# Mutating a minibinder against RPRD2

A methionine, with its flexible, sulfur-bearing side chain, sits just where a loop becomes helix in the target, Regulation of nuclear pre-mRNA domain-containing protein 2 (RPRD2).

Target: MAAGGGGGSSKASSSSASSAGALESSLDRKFQSVTNTMESIQGLSSWCIENKKHHSTIVYHWMKWLRRSAYPHRLNLFYLANDVIQNCKRKNAIIFRESFADVLPEAAALVKDPSVSKSVERIFKIWEDRNVYPEDMIVALREALSKCLFLS

Starting binder: MEEEEYLRELIEEAPRKIREIVKKKNYAGELAAEEEIDEFERRFREEGYEDYPEVAEELKELLESIRSQ

Computed backbone of the complex, before any changes:
Amino acid sequence: MAAGGGGGSSKASSSSASSAGALESSLDRKFQSVTNTMESIQGLSSWCIENKKHHSTIVYHWMKWLRRSAYPHRLNLFYLANDVIQNCKRKNAIIFRESFADVLPEAAALVKDPSVSKSVERIFKIWEDRNVYPEDMIVALREALSKCLFLS
Amino acid sequence: MEEEEYLRELIEEAPRKIREIVKKKNYAGELAAEEEIDEFERRFREEGYEDYPEVAEELKELLESIRSQ
């Protein structure tokens, strides 16, 4: 009666194969539904920071929704980005500043409509005054924001 | 140069203004309060900081108190 211990010990960890799809679905719901309230912005910002290992995917989907959204919602997304960028250093998630920096010049060009551009200018001024990004970055962001497609 | 009376009025008005902005609890209001704090720090440094050391310290402490809420 010799029972050999052979065999697969299985750690049937069953959920890893769909976690990218679940993350994407969660990001779609979150970025589509964010509003301009403190609760909405700060709640989603905290979630992003808690999931900092996915920073590239989070920023990629942020940019995806920015491109797809009307101007009022693009402003909500910029409020979200600002909350993450300003709080991420204190919360040990500074990588977000680098990940957002990769897309911010293109993103700024998407919010130059007068209905929202002054609110975005306020964000860039706060970043400048607080040394969130270097001066050459702030200059580039302001130039992207101020390019008018048509002047009257 | 700026008179001490003007700086005192600024200090008294700034906390009330910032508290009203923050009370609205929308995100635009939070950014407006942050900008007001930064503007008062800038004006303080440029116009009154070295001439009014007691007033300068009170404003700095107030701004830090508001930002930590």

No binder here has been made or tested; all structures and outcomes are computed. Each step mutates the current lead, initially this 69-residue design, and mutations carry forward only where stated.

## Step 1: Tyr27→Arg and Glu35→Phe

Problem: Do these mutations weaken or strengthen the predicted grip?

Solution: They weaken it. Both lie in the binder's second helix, but neither design docks convincingly, so contacts offer no explanation.

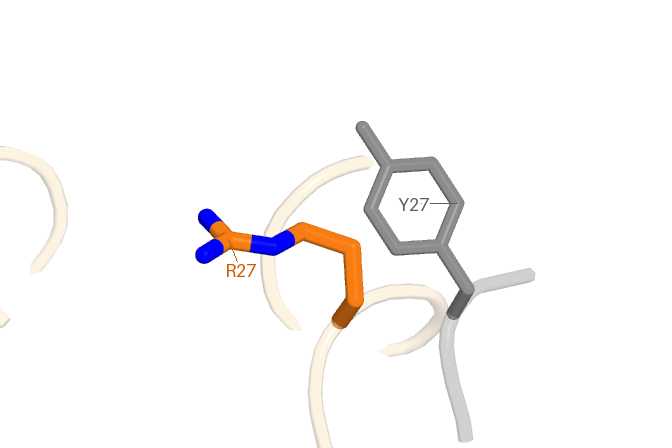
Tyr27→Arg, old binder overlaid on the new pose, has the old side chain gray and the new orange, with no target residue (blue elsewhere) near enough to draw. In every panel, a dashed line is a polar contact in that particular model; a bond that most other predictions lack is treated as absent in the text.

## Step 2: Glu30→Tyr and Leu31→Glu

Problem: How would this pair change predicted engagement?

Solution: It weakens engagement. The second helix trades a charge and a hydrophobic group between neighboring positions, still without a reliable pose to interpret.

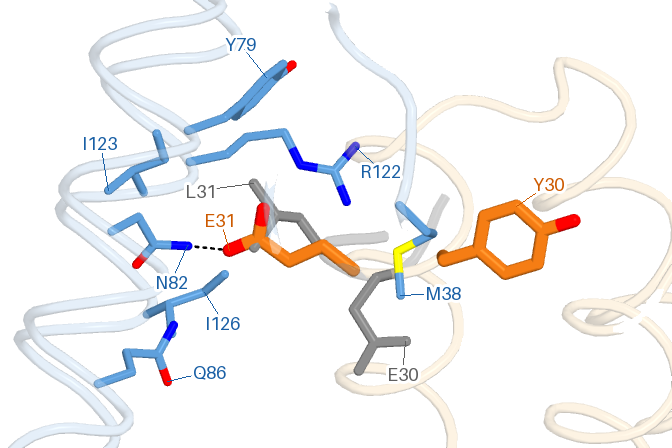
Glu30→Tyr and Leu31→Glu with target residues including Met38, Tyr79 and Arg122.

## Step 3: Leu31→Ile and Glu34→Met

Problem: Gain, loss or no change in predicted binding?

Solution: A large gain, and this becomes the current lead. A credible pose emerges, with Ile31 against target Tyr79 and Arg122, and Met34 against target Gln86, Ile126 and Arg130. Replacing an acid with methionine plausibly eases burial beside that isoleucine, though neither mutation can take sole credit.

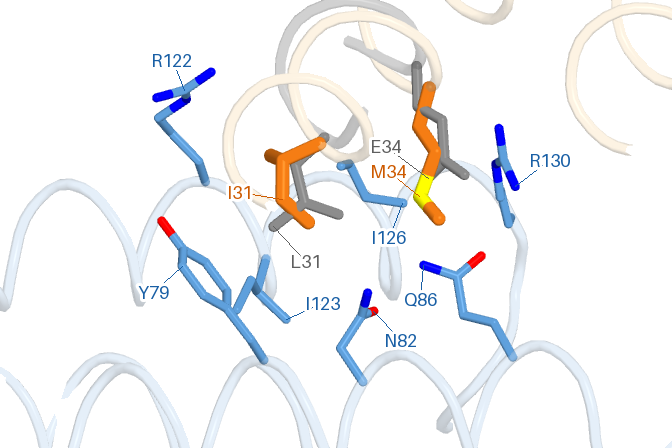
Leu31→Ile and Glu34→Met with target Tyr79, Arg122, Ile126 and neighbors.

## Step 4: Lys25→Val and Tyr27→Met

Problem: Would this variant bind more weakly than the current lead, or more strongly?

Solution: Much more weakly, by prediction, with no dependable pose. In the lead, loop residue Lys25 hydrogen-bonds backbone to backbone with target Met38. Tyr27 nestles among target Met38, Ile41, Tyr79 and Asp83 and hydrogen-bonds to Asn82 and Asp83. Methionine lacks its ring and hydroxyl, a likely cost.

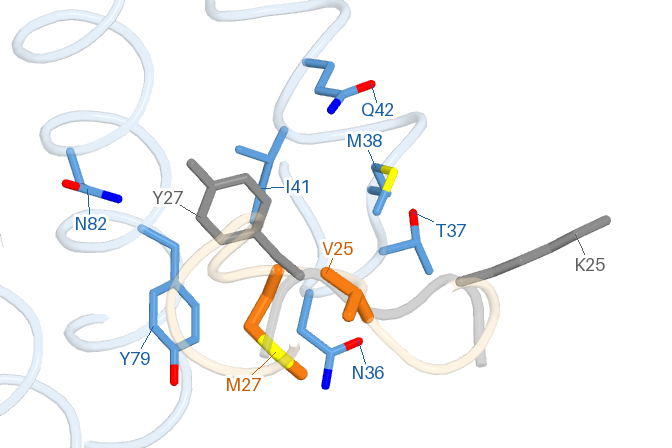
Lys25→Val and Tyr27→Met with target Met38, Ile41, Tyr79 and neighbors.

## Step 5: Asp38→Asn and Glu64→Lys

Problem: Would these mutations tighten or loosen the modelled grip?

Solution: Loosen it. Binder Asn38 escapes repulsion from target Asp129 but reduces a salt bridge with target Arg130 to a hydrogen bond, perhaps a poor trade. Position 64, in the third helix, makes no lasting contact either way.

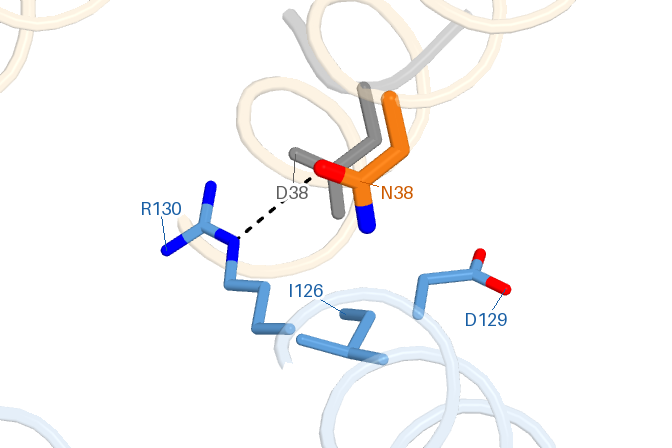
Asp38→Asn with target Ile126, Asp129 and Arg130.

## Step 6: Ile37→Thr and Arg42→Lys

Problem: Does this pair weaken or strengthen the predicted grip?

Solution: Neither; it is essentially unchanged. These second-helix positions have no steady hold on the target before or after, which may explain their tolerance.

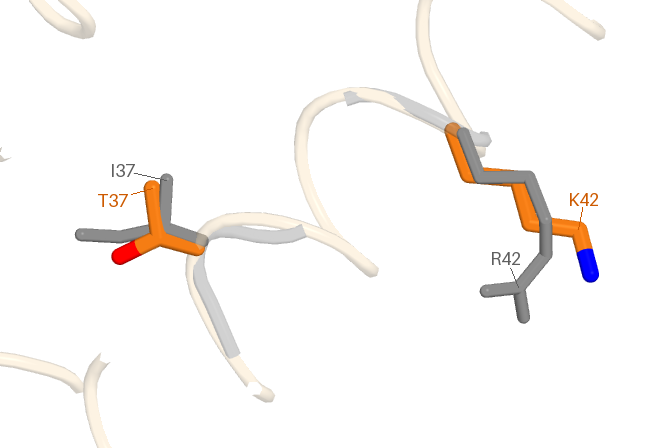
Ile37→Thr and Arg42→Lys, with no target residue near enough to draw.

## Step 7: Asn26→Ile and Ala28→Glu

Problem: How would these mutations change predicted engagement?

Solution: They weaken it greatly, leaving the pose uncertain. Asn26 only grazes target Asn36, Thr37 and Met38, and Ala28 brushes target Tyr79. Such light contacts explain little; isoleucine may distort the binder's loop.

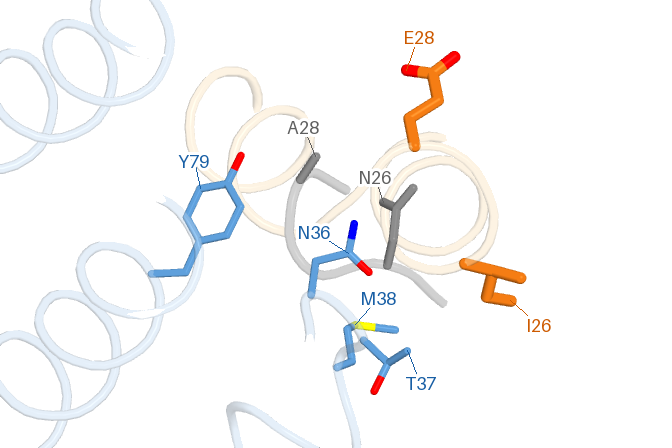
Asn26→Ile and Ala28→Glu, overlaid on the earlier pose, with target Asn36, Thr37, Met38 and Tyr79.

## Step 8: Asn26→Gly and Tyr27→Lys

Problem: Gain, loss or no change in predicted binding?

Solution: A large loss, and docking becomes unreliable. Lysine could complement target Asp83, but cannot reproduce the tyrosine ring's fit against target Ile41 and Tyr79. Glycine may also slacken the loop.

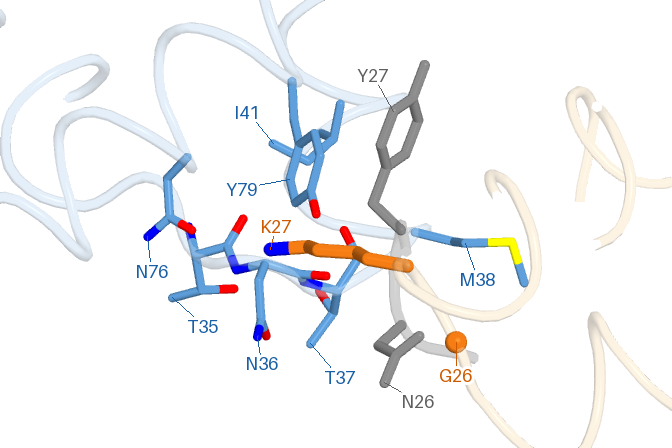
Asn26→Gly and Tyr27→Lys, overlaid on the earlier pose, with target Asn36, Ile41, Tyr79 and neighbors.

## Step 9: Lys25→Ala and Glu30→Trp

Problem: Would this variant bind more weakly or more strongly?

Solution: More weakly, the prediction says. Trp30 keeps the glutamate's packing on target Met38 and removes repulsion from target Asp83. Ala25, however, loses the backbone bond to that methionine, which may outweigh the relief.

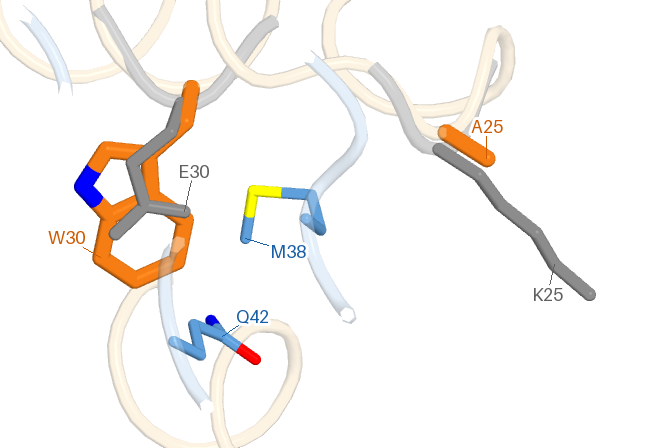
Lys25→Ala and Glu30→Trp with target Met38 and Gln42.

## Step 10: Lys25→Val and Tyr27→Val

Problem: Would these valines tighten or loosen the modelled grip?

Solution: Loosen it sharply, with no trustworthy pose. Valine at 27 seems too short and nonpolar to reach and bond with target Asn82 and Asp83. As in step 4, Val25 may share the blame.

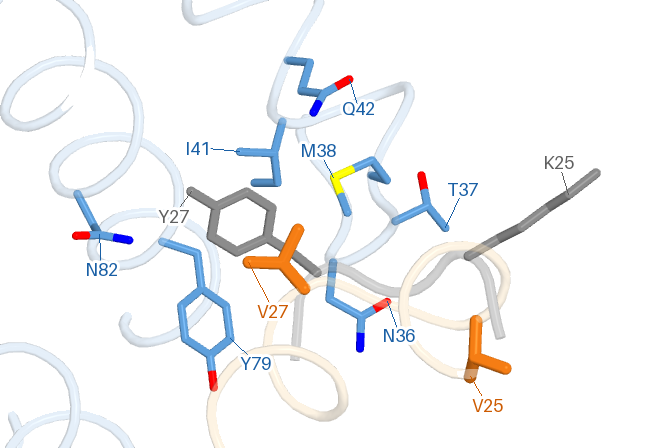
Lys25→Val and Tyr27→Val with target Met38, Tyr79, Asn82 and neighbors.

## Step 11: Tyr27→Leu and Met34→Tyr

Problem: Does this pair weaken or strengthen the predicted grip?

Solution: It weakens it severely, and no clear pose remains. Leucine offers hydrophobic bulk without side-chain hydrogen bonds, while a rigid ring at 34 may fit poorly where methionine lies against target Ile126.

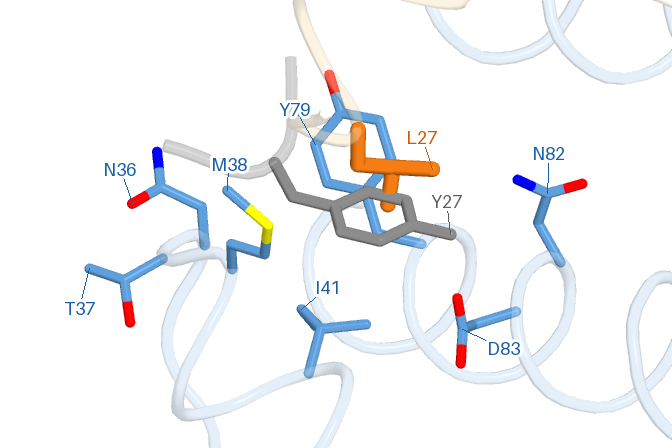
Tyr27→Leu with target Ile41, Tyr79, Asp83 and neighbors.

## Step 12: Asn26→Trp and Ile31→Trp

Problem: How would these tryptophans change predicted engagement?

Solution: They weaken it drastically, unsettling the pose. Tryptophan may overfill the space Ile31 occupies beside target Tyr79 and Arg122, or disturb the loop at 26.

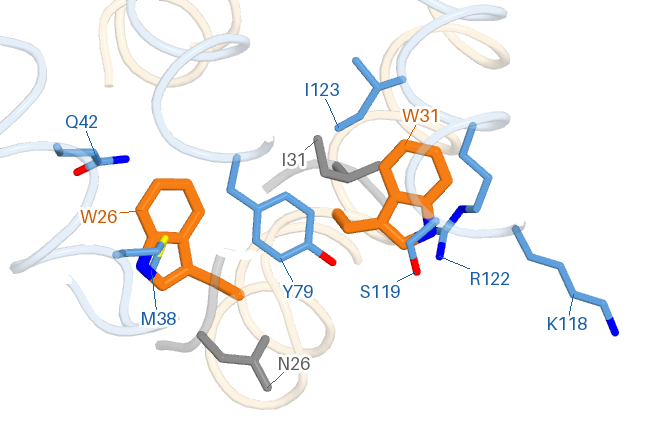
Asn26→Trp and Ile31→Trp, overlaid on the earlier pose, with target Met38, Tyr79, Arg122 and neighbors.

## Step 13: Glu30→Asp and Arg67→Glu

Problem: Gain, loss or no change in predicted binding?

Solution: A large loss, with no convincing pose. Aspartate keeps the charge that opposes target Asp83, with less chain to rest on target Met38. Arg67 has no steady contact in this lead, but reversing its charge could add repulsion.

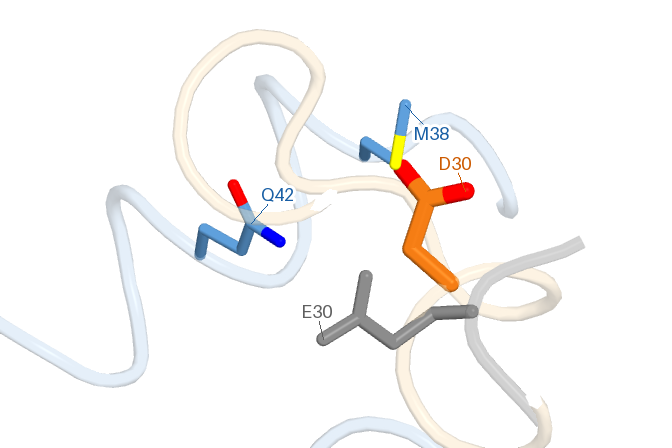
Glu30→Asp, overlaid on the earlier pose, with target Met38 and Gln42.

## Step 14: Ala28→Glu and Ala32→Ile

Problem: Would this variant bind more weakly or more strongly?

Solution: More weakly, as computed. Where the alanines merely brush the target, Glu28 presses on its Tyr79 and Ile32 on its Arg122, so added contact does not guarantee improvement. The pose survives with Glu28, casting suspicion on Ile26 in step 7.

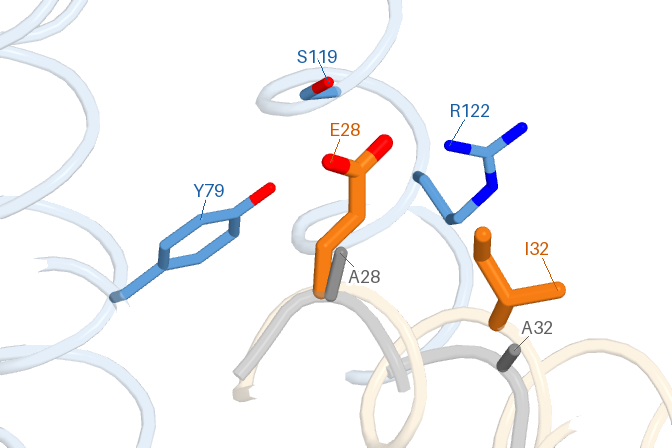
Ala28→Glu and Ala32→Ile with target Tyr79, Ser119 and Arg122.

## Step 15: Met34→Phe and Glu64→Leu

Problem: Would these mutations tighten or loosen the modelled grip?

Solution: Loosen it greatly, leaving docking in doubt. With Glu64 making no steady contact here, Phe34 is the likelier cause. As in step 11, a ring may lack the flexibility to settle against target Ile126 and Arg130.

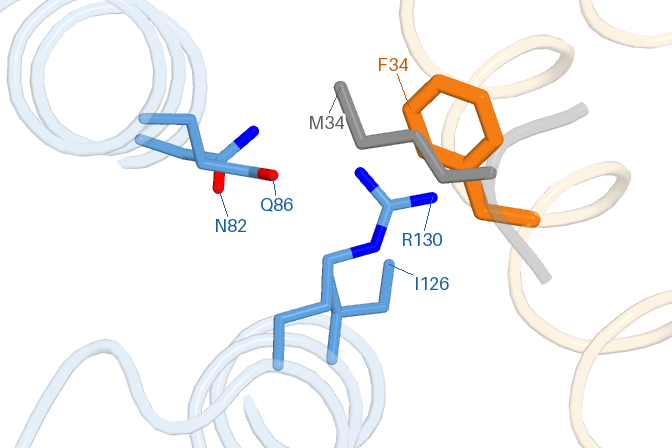
Met34→Phe with target Asn82, Gln86, Ile126 and Arg130.

## Step 16: Glu2→Ser and Lys25→Arg

Problem: Does this pair weaken or strengthen the predicted grip?

Solution: It strengthens it greatly and becomes the current lead. Arg25 retains the backbone bond to target Met38, lies against Met38 and Glu39, and adds a salt bridge to that glutamate. Its long reach and broad charged tip probably drive the gain, since position 2 stays out of steady contact. Binder Ile31 also reaches target Ile126, while Met34 leaves target Gln86.

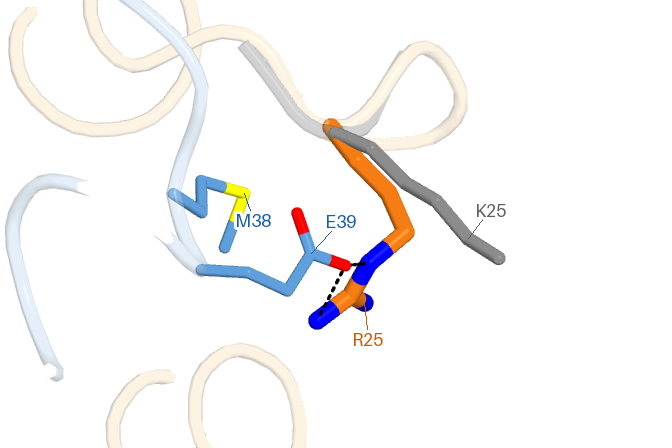
Lys25→Arg with target Met38 and Glu39.

## Step 17: Ala28→Lys and Glu64→Arg

Problem: How would these mutations change predicted engagement?

Solution: They leave it about the same. In this lead, Glu64 forms a salt bridge with target Arg90; Arg64 substitutes packing and charge repulsion, suggesting that the bridge is dispensable. Lys28 only skims target Tyr79 and Arg122.

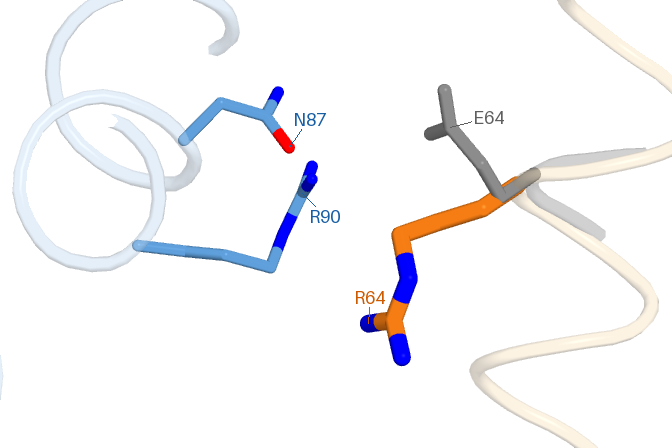
Glu64→Arg with target Asn87 and Arg90.

## Step 18: Ala28→Lys and Ser65→Arg

Problem: Gain, loss or no change in predicted binding?

Solution: A large loss. Lys28 now sits near the like charge of target Arg122, binder Val22 and Arg25 stop packing on target Met38, and Arg25 also stops packing on Glu39. Because step 17 tolerates Lys28, Arg65 may act indirectly, though it makes no steady contact.

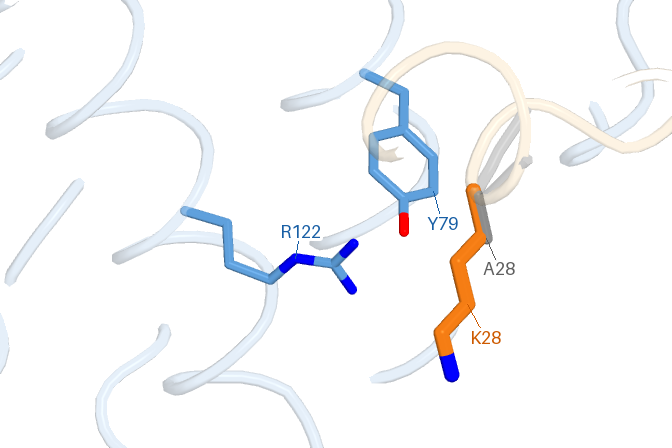
Ala28→Lys with target Tyr79 and Arg122.

## Step 19: Arg25→Phe and Met34→Glu

Problem: Would this variant bind more weakly or more strongly?

Solution: Far more weakly, by prediction, with no secure pose. Phenylalanine cannot form a salt bridge with target Glu39, and Glu34 returns a charge to the position that lies against hydrophobic target Ile126. Either could be costly.

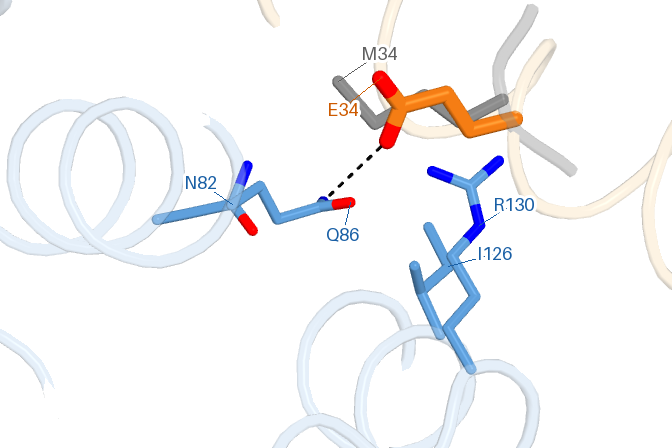
Met34→Glu with target Asn82, Gln86, Ile126 and Arg130.

## What this target wants

The best design comes from step 16 and carries Glu2→Ser, Lys25→Arg, Leu31→Ile and Glu34→Met. Its predicted binding is far better than the start's, with a confidently modelled interface.

Final binder: MSEEEYLRELIEEAPRKIREIVKKRNYAGEIAAMEEIDEFERRFREEGYEDYPEVAEELKELLESIRSQ

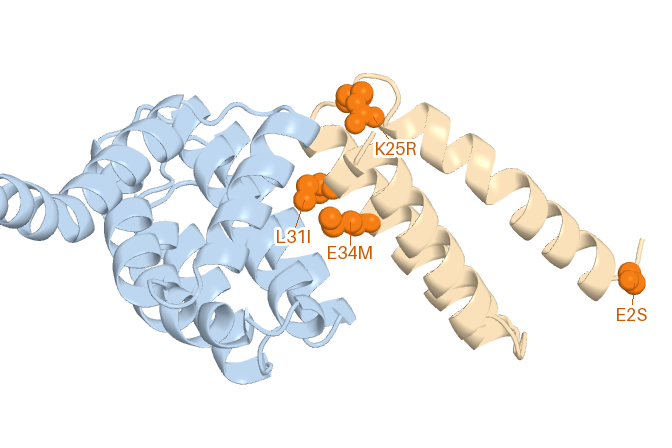
The final complex shows the target pale blue, the binder pale orange and mutated side chains as orange spheres.

Because mutations come in pairs, individual preferences are inferences. The predictions favor arginine at binder position 25, beside target Met38 and Glu39, and tyrosine at 27, combining packing on target Ile41 and Tyr79 with hydrogen bonds to Asn82 and Asp83. They favor nonaromatic hydrophobic side chains near target Ile126: isoleucine at 31 and flexible methionine at 34.

Around this core, binder Val22 and Glu30 rest on target Met38. Binder Glu35, Asp38, Arg42 and Arg67 form salt bridges with target Arg122, Arg130, Asp129 and Asp83, respectively, so these charges look worth keeping.

The predictions argue against replacing binder Asn26 or Tyr27, putting rings at 31 or 34 or an acid at 34, shortening the side chain at 25, or enlarging Ala28 and Ala32 together.